Target: lysozyme inhibitor LprI-like N-terminal domain-containing protein from Acinetobacter.

Target sequence: MYLKYWALGLVLALPIQAQAMGYSTDYISCMNAAGTHSASLANCMQSEFSKQDDRLKSLFKQTLDLYSDKEKKAQKKYQKQWLKQRSQQCDKAQKSVSDDYKMKYYNCALKQTVNRANSLEKLTYRL

Starting nanobody, numbered sequentially along the chain: DVQLQASGGGSVQAGGSLRLSCVASQNILSFYAMGWYRQVPGSQRERVALIGRRRIIYAGSVEGRFTISRDNAKNSIYLQMNNLKPEDSAVYYCRANSRDTYWGQGTQVTVSS

A model of the two together, with the target as the first chain:
Amino acid sequence: MYLKYWALGLVLALPIQAQAMGYSTDYISCMNAAGTHSASLANCMQSEFSKQDDRLKSLFKQTLDLYSDKEKKAQKKYQKQWLKQRSQQCDKAQKSVSDDYKMKYYNCALKQTVNRANSLEKLTYRL
Amino acid sequence: DVQLQASGGGSVQAGGSLRLSCVASQNILSFYAMGWYRQVPGSQRERVALIGRRRIIYAGSVEGRFTISRDNAKNSIYLQMNNLKPEDSAVYYCRANSRDTYWGQGTQVTVSS
């Protein structure tokens, strides 16, 4: 239920607001340059997804190291299931064979991946 | 640029105790976790004890015998090792985590029969 848009507030030396959502500055520049061109938007999203997926893998490894050996097994299982669910949900967004399909898939996958990575980052400071 | 200085190792007979110390060059509140790892030649480093923001985790082999603690004012963590066994002999490393992982120099612990 936290949809806080405020992120904005104090945090925000900046740019960090863009970075407090987790997205790279390259992504923001790419999206701005693409305007409304679906193929260009899809390329921006795909490139950022690759970066955010790598970030997610790194953060998962970091958080995993904060669990007991017994807990690590359950966390690995959950992450594997989460990755499968991301793929399944974002495949359902793709009913077209056009550039809209690529954009719809990567918009879904990027958003979910950034949100998960942000959650893991916060978790490392609460465990 | 983060430095971790570990000390307190030495030789002790089985059943004895040692206390390891690790002093960080910066405020340890900037780390989300610190801990102790150990390594014997030919093996991977294994986690012995870890202290996070809210949690403490021990390896099963040391639980009940070892206690990790943190002193924020001294930018230090400690490992109290009681009832030491020969299989506890290893080089012990201090580790701290933020965005990056930092390791200290090891301190040798040797437990003789």
């Amino acid at each position: 239920m936290y949809l806080k848009y405020w992120a904005l507030g104090l945090v925000l030396a900046l740019p960090i607001q863009a970075q407090a959502m987790g997205y790279s500055t390259d992504y923001i520049s790419c999206m701005n340059a693409a305007g409304t061109h679906s193929a260009s938007l899809a390329n921006c999203m795909q490139s950022e997804f690759s970066k955010q997926d790598d970030r997610l893998k790194s953060l998962f490894k970091q958080t995993l190291d904060l669990y007991s050996d017994k807990e690590k097994k359950a966390q690995k299982k959950y992450q594997k299931q989460w990755l499968k669910q991301r793929s399944q949900q974002c495949d359902k967004a793709q009913k077209s064979v056009s550039d809209d399909y690529k954009m719809k898939y990567y918009n879904c996958a990027l958003k979910q991946t950034v949100n998960r990575a942000n959650s893991l980052e916060k978790l490392t400071y609460r465990l | 640029d983060v430095q971790l200085q570990a000390s307190g190792g030495g030789s002790v007979q089985a059943g004895g105790s040692l206390r390891l110390s690790c002093v960080a060059s910066q405020n340890i509140l900037s780390f989300y976790a610190m801990g102790w790892y150990r390594q014997v030649p030919g093996s991977q480093r294994e986690r012995v004890a870890l202290i996070g923001r809210r949690r403490i985790i021990y390896a099963g082999s040391v639980e009940g015998r070892f206690t990790i603690s943190r002193d924020n004012a001294k930018n230090s963590i400690y490992l109290q090792m009681n009832n030491l066994k020969p299989e506890d002999s290893a080089v012990y490393y201090c580790r701290a985590n933020s965005r990056d992982t930092y390791w200290g120099q090891g301190t040798q612990v040797t437990v003789s029969s």

All structures and binding outcomes here are computed rather than measured.

## Round 1: Position 30

Does asparagine in place of the binder's Ser30 damage binding?

Result: It doesn't; predicted binding is stable. Either side chain at this CDR1 position only grazes target Tyr125. The starting design remains the parent, the best so far and the basis for the next swap.

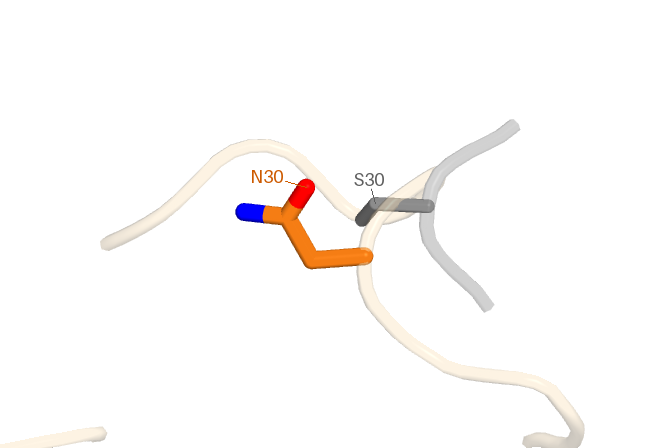
Asparagine (orange) replaces Ser30 (gray), with no target residue (blue in other close-ups) near enough to draw. In every panel, a dashed line is a polar contact in that particular model; only those that persist from model to model count as bonds in the text.

## Round 2: Position 97

True or false: tyrosine in place of the parent's Asn97 changes binding very little?

Result: False; predicted binding improves. Asparagine at this CDR3 position has no steady partner, whereas tyrosine lies against target Asp65 and hydrogen-bonds to it, probably thanks to its longer reach. Binder Thr101 also settles against target Gln62. Tyr97 is kept.

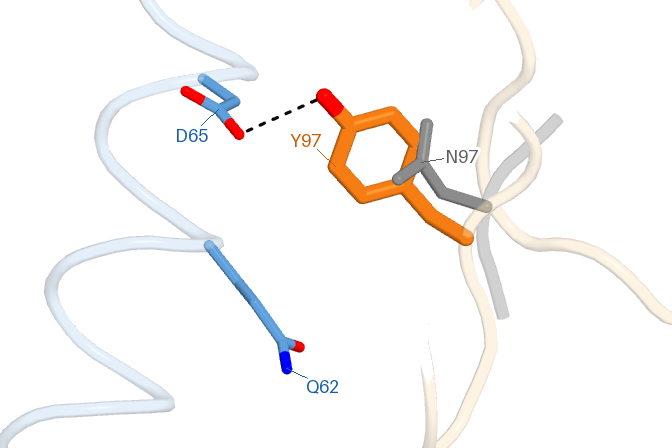
Tyrosine replaces Asn97, beside target Gln62 and Asp65.

## Round 3: Positions 50 and 53

How is the favorability of binding affected by isoleucine in place of Leu50 and glycine in place of Arg53, both in CDR2?

Result: It is predicted to go down. Leu50 rests on target Leu66, while Arg53 lies against target Tyr125 and shares a backbone hydrogen bond with target Leu127. Their replacements only skim the surface. Other binder residues pick up contacts, apparently too little to compensate. Either swap could be responsible, and neither is kept.

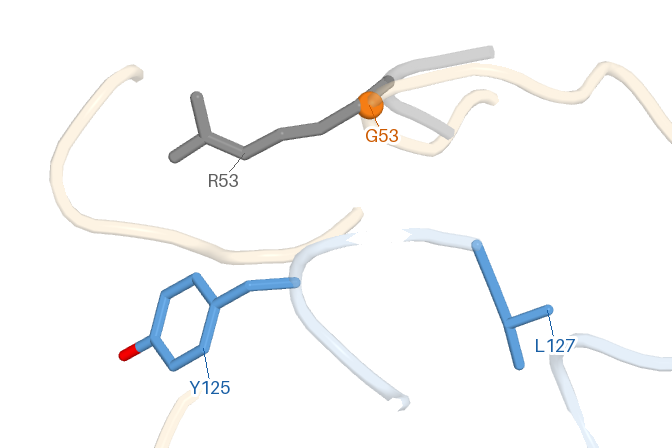
Glycine replaces Arg53, beside target Tyr125 and Leu127.

## Round 4: Position 97

Does glutamate in place of the binder's Tyr97 harm binding?

Result: It does; predicted binding suffers badly. No reliable pose emerges, but exchanging a hydrogen-bond donor for a negative charge plausibly repels target Asp65. Tyr97 stays.

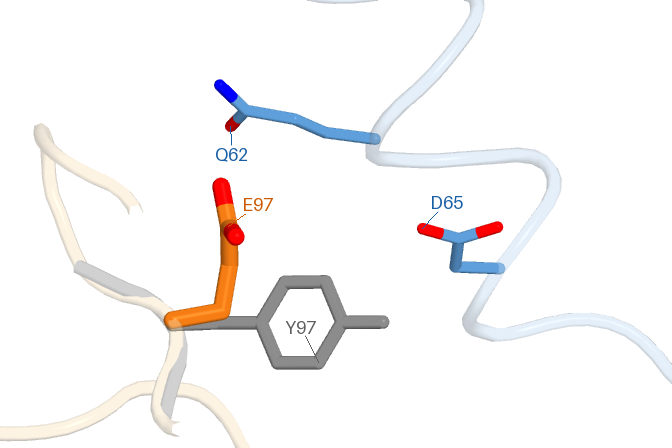
Glutamate replaces Tyr97, overlaid on the parent's pose beside target Gln62 and Asp65.

## Round 5: Positions 54 and 97

True or false: aspartate in place of binder Arg54, with asparagine in place of Tyr97, makes little difference?

Result: False; modelled binding deteriorates sharply, and the binder's placement becomes uncertain. In the parent, Arg54 of CDR2 leans on target Arg126 and bonds to target Leu127 through the backbone. Aspartate might seem a good partner for that target arginine, but its effect cannot be separated from losing Tyr97. The parent stands.

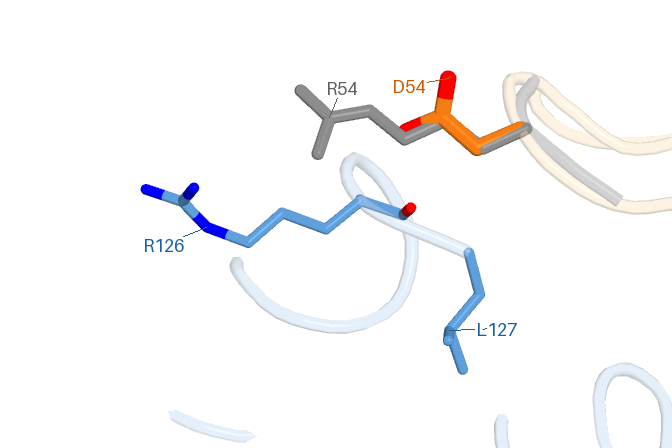
Aspartate replaces Arg54, beside target Arg126 and Leu127.

## Round 6: Positions 32 and 52

How does affinity respond to arginine in place of Tyr32 in CDR1 and alanine in place of Gly52 in CDR2?

Result: Predicted affinity goes up. Arg32 keeps tyrosine's hydrogen bond to target Gln62 and its contacts with target Thr124 and Tyr125, though not Leu66. Ala52, like glycine, only brushes target Leu127, whose backbone bond with binder Arg53 passes to Arg55. These contacts do not clearly explain the gain. Both swaps carry forward.

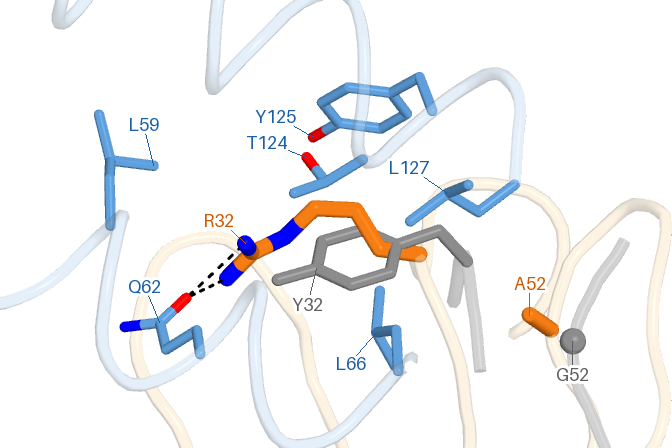
Arginine replaces Tyr32 and alanine replaces Gly52, near target Gln62, Leu66, Thr124, Tyr125 and Leu127.

## Round 7: Positions 32 and 56

Is binding damaged by phenylalanine in place of binder Arg32 and threonine in place of Ile56?

Result: It isn't; computed binding holds about level. Phe32 gives up the hydrogen bond but fits against target Gln62, Leu66 and Thr124, while the backbone of binder Ser98 bonds to that glutamine, perhaps an even trade. Position 56 in CDR2 makes no lasting contact either way. The parent is retained.

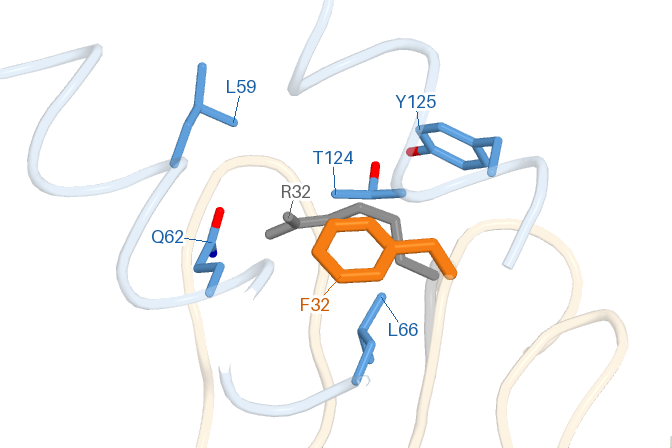
Phenylalanine replaces Arg32, near target Gln62, Leu66, Thr124 and Tyr125.

## Round 8: Position 95

True or false: phenylalanine in place of Arg95 in CDR3 hardly changes binding?

Result: False; predicted binding deteriorates greatly. Arginine's salt bridge to target Asp65 disappears, and phenylalanine finds no steady partner. The binder shifts, separating its Arg47, Leu50 and Tyr97 from their interactions with target Asp69, Leu66 and Asp65, respectively. The rigid, bulky ring may fit poorly here. The swap is dropped.

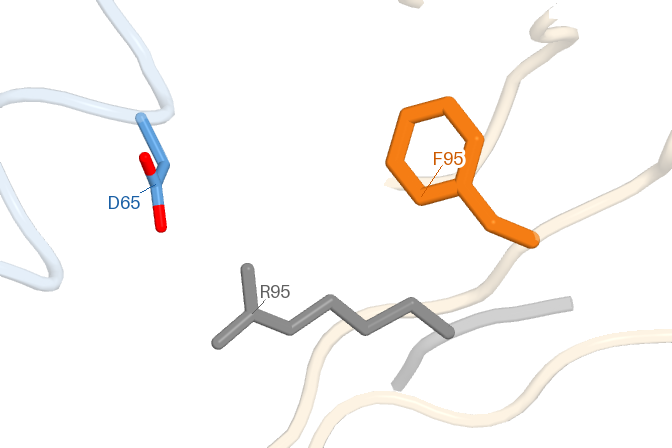
Phenylalanine replaces Arg95, beside target Asp65.

## Round 9: Positions 54 and 57

What happens to affinity with leucine in place of Arg54 and phenylalanine in place of Ile57, both in CDR2?

Result: Predicted affinity falls steeply. In the parent, Arg54 bonds to the backbone of target Leu127, and Ile57 nestles against target Leu66, Tyr67 and Ser68. A larger ring might crowd that stretch, but there is no dependable pose, and neither swap is tested alone. Both are discarded.

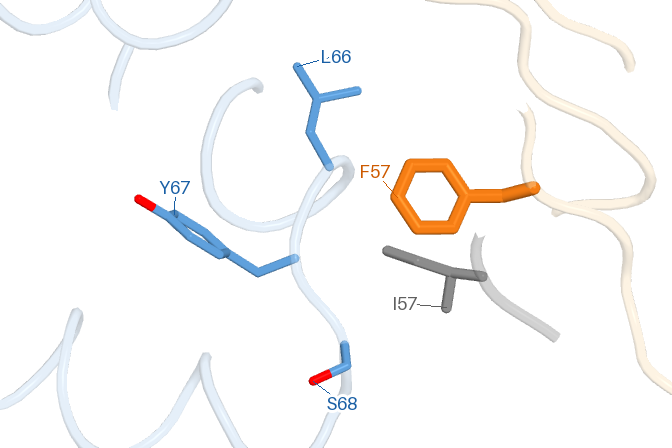
Phenylalanine replaces Ile57, beside target Leu66, Tyr67 and Ser68.

## Round 10: Position 101

Does asparagine in place of Thr101 in CDR3 impair binding?

Result: It does; modelled binding suffers. Threonine sits against target Gln62, whereas asparagine merely grazes target Asp65. The binder also loses its Arg47 salt bridge and Tyr97 hydrogen bond, suggesting that threonine helps seat the wider interface. Thr101 stays.

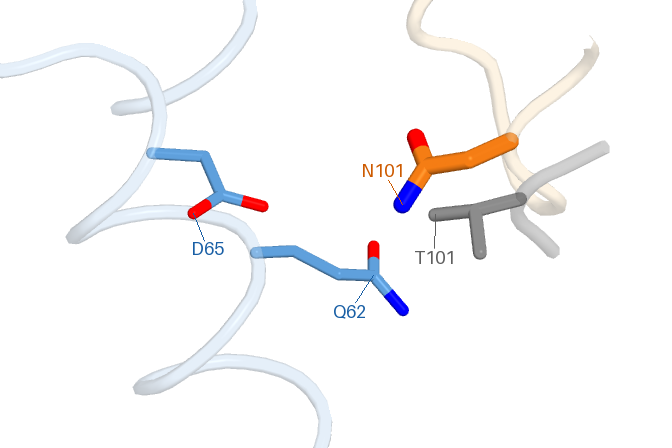
Asparagine replaces Thr101, beside target Gln62 and Asp65.

## Round 11: Positions 53 and 97

True or false: phenylalanine in place of binder Arg53, with lysine in place of Tyr97, leaves binding much the same?

Result: False; predicted binding is far worse, with no trustworthy pose. Lysine could in principle pair with target Asp65, but it lacks tyrosine's flat ring. Disturbing the contact of Arg53 with target Tyr125 may also matter. Neither swap is kept.

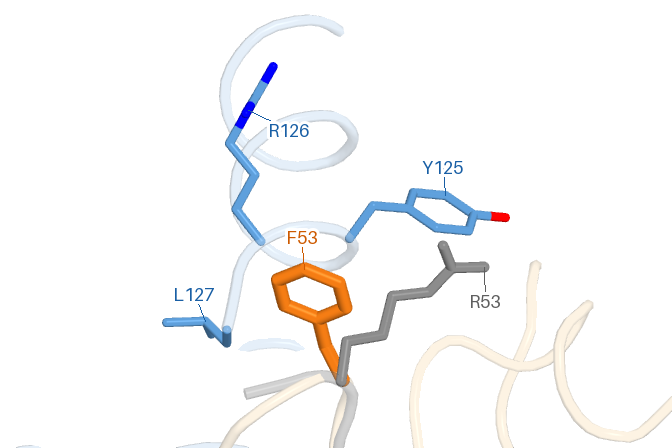
Phenylalanine replaces Arg53, overlaid on the parent's pose beside target Tyr125, Arg126 and Leu127.

## Round 12: Position 95

How is the favorability of binding affected by valine in place of the binder's Arg95?

Result: It is predicted to go up. Valine forfeits the salt bridge to target Asp65 and makes no steady contact itself. However, binder Tyr37 now hydrogen-bonds to that aspartate, Leu50 rests against it, and Arg32 pairs with target Glu121, although a few other contacts lapse. Unlike phenylalanine, compact valine may give its neighbors room to close in. Val95 joins the parent.

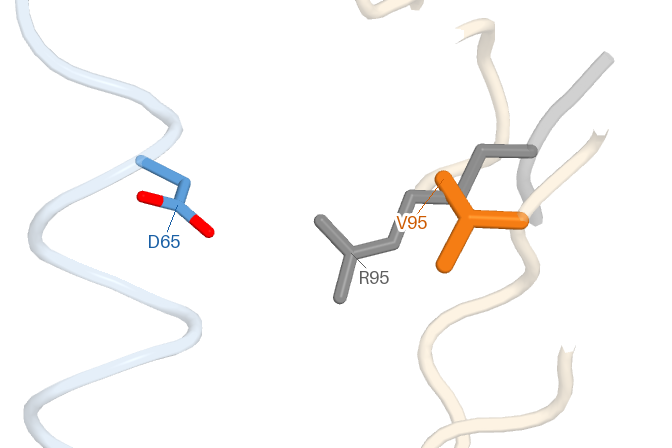
Valine replaces Arg95, beside target Asp65.

## Round 13: Positions 33 and 97

Do proline in place of Ala33 in CDR1 and methionine in place of Tyr97 in CDR3 damage binding?

Result: They do; computed binding suffers heavily. Proline still touches target Leu66, and methionine still lies against target Gln62 and Asp65, but tyrosine's hydrogen bond is gone. Binder Arg32 also loses target Gln62, Glu121 and Thr124, gaining only Tyr125. The missing hydroxyl, a loop distorted by proline, or both could be responsible. The parent stands.

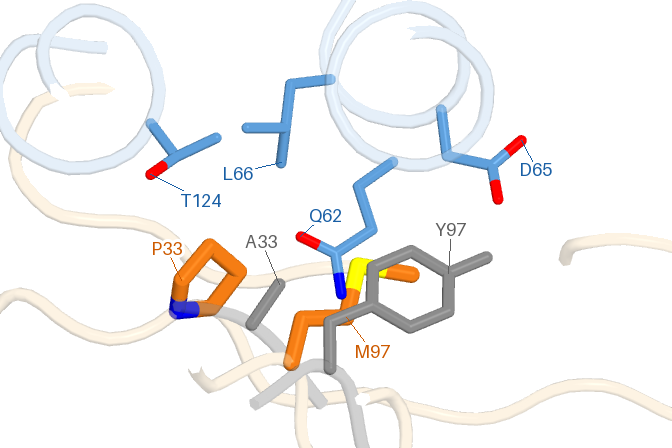
Proline replaces Ala33 and methionine replaces Tyr97, near target Gln62, Asp65, Leu66 and Thr124.

## Round 14: Positions 32 and 50

True or false: phenylalanine in place of both Arg32 and Leu50 in the binder changes binding very little?

Result: False; predicted binding improves. Phe32 trades arginine's polar bonds for close contact with target Gln62, Leu66 and Thr124. Phe50 covers target Asp65 and Leu66 as leucine does, and framework residues Tyr37 and Arg47 now press against the aspartate. Fuller packing may explain the gain. Round 7 hints that Phe50 matters, but no variant isolates it. Both swaps are kept.

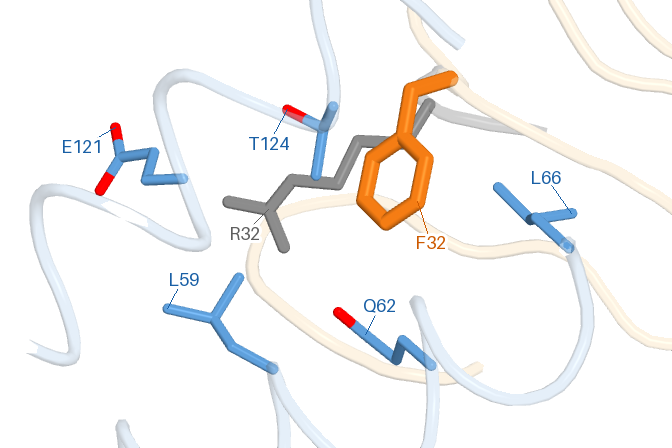
Phenylalanine replaces Arg32, near target Gln62, Leu66, Glu121 and Thr124.

## Round 15: Position 98

How does affinity respond to glutamine in place of Ser98 in CDR3?

Result: Predicted affinity is essentially unaffected. Both residues bond to target Gln62 through their backbone, so the side chain probably matters little. Ser98 stays.

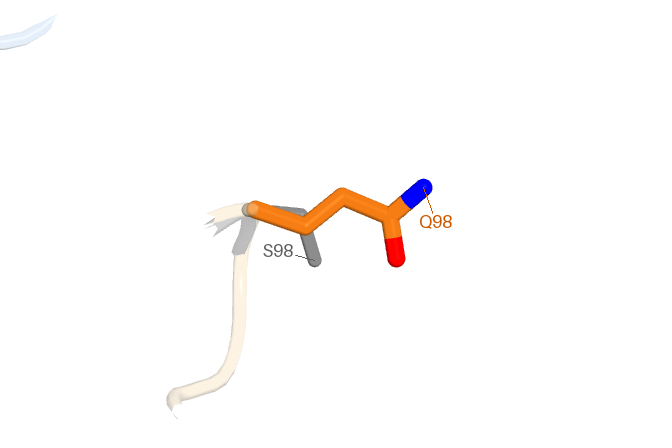
Glutamine replaces Ser98, with no target residue near enough to draw.

## Round 16: Positions 50 and 53

Is binding harmed by arginine in place of binder Phe50 and glycine in place of Arg53?

Result: It is; modelled binding suffers severely, and the binder cannot be placed reliably. Arginine puts a charge where a ring covers target Asp65 and the nonpolar Leu66, while glycine removes the side chain beside target Tyr125. Either could be costly, and both are dropped.

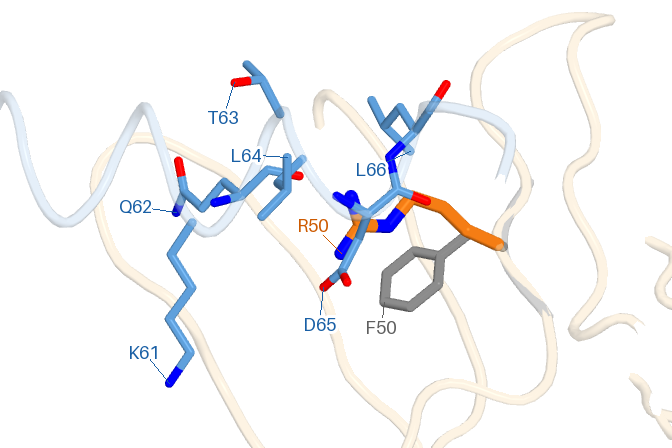
Arginine replaces Phe50, overlaid on the parent's pose beside target residues Lys61 through Leu66.

## Round 17: Positions 32 and 53

True or false: threonine in place of binder Phe32, with lysine in place of Arg53, has little effect?

Result: False; predicted binding deteriorates. The smaller Thr32 touches target Thr124 and Tyr125 but misses Gln62 and Leu66. Lys53 still meets target Tyr125 but lacks the backbone bond to Leu127. Either loss may contribute, and the parent is retained.

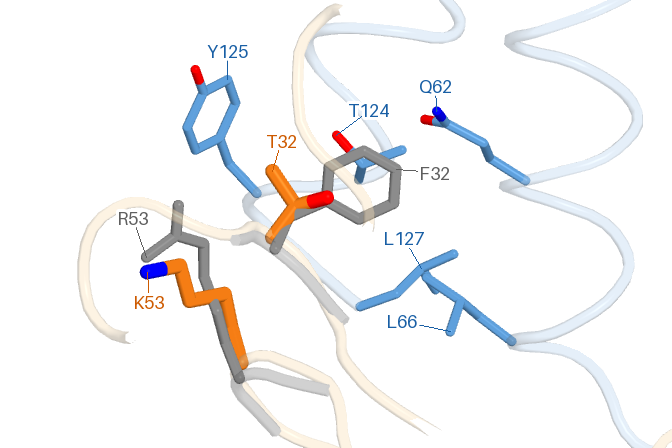
Threonine replaces Phe32 and lysine replaces Arg53, near target Gln62, Leu66, Thr124, Tyr125 and Leu127.

## What this target wants

The best design comes from round 14 and is predicted to bind far better than the start, with a confidently modelled interface. It carries the swaps to Phe32, Phe50, Ala52, Val95 and Tyr97.

Final sequence: DVQLQASGGGSVQAGGSLRLSCVASQNILSFFAMGWYRQVPGSQRERVAFIARRRIIYAGSVEGRFTISRDNAKNSIYLQMNNLKPEDSAVYYCVAYSRDTYWGQGTQVTVSS

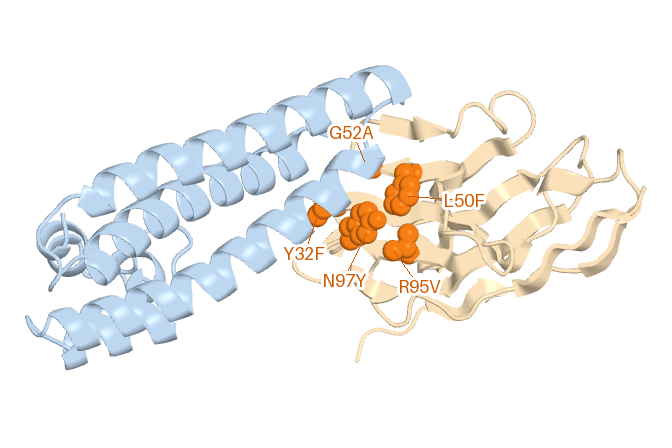
The final complex shows the target in pale blue and the binder in pale orange, with changed side chains as orange spheres.

The predictions favor aromatic side chains around the target's helical Gln62, Asp65 and Leu66. Binder Tyr97 supplies both a ring and a hydrogen-bond donor, and every variant replacing it fares far worse. Phe32 and Phe50 are favored as a pair. At binder position 95, compact valine outperforms a salt-bridging arginine, and at 101 threonine is preferred to asparagine.

In the modelled framework, Tyr37 hydrogen-bonds to target Asp65 and Arg47 pairs with target Asp69. In CDR2, Arg55 pairs with target Glu71, Ile57 covers target Leu66 and Tyr67, and Arg53 and Arg54 hold target Leu127 through backbone bonds.

The predictions argue against an acid at binder position 97 or a bulky ring at 95. They also suggest leaving Ala33, Arg53, Arg54 and Ile57 alone and avoiding a small residue at 32 or a charge at 50, though that evidence comes only from paired swaps.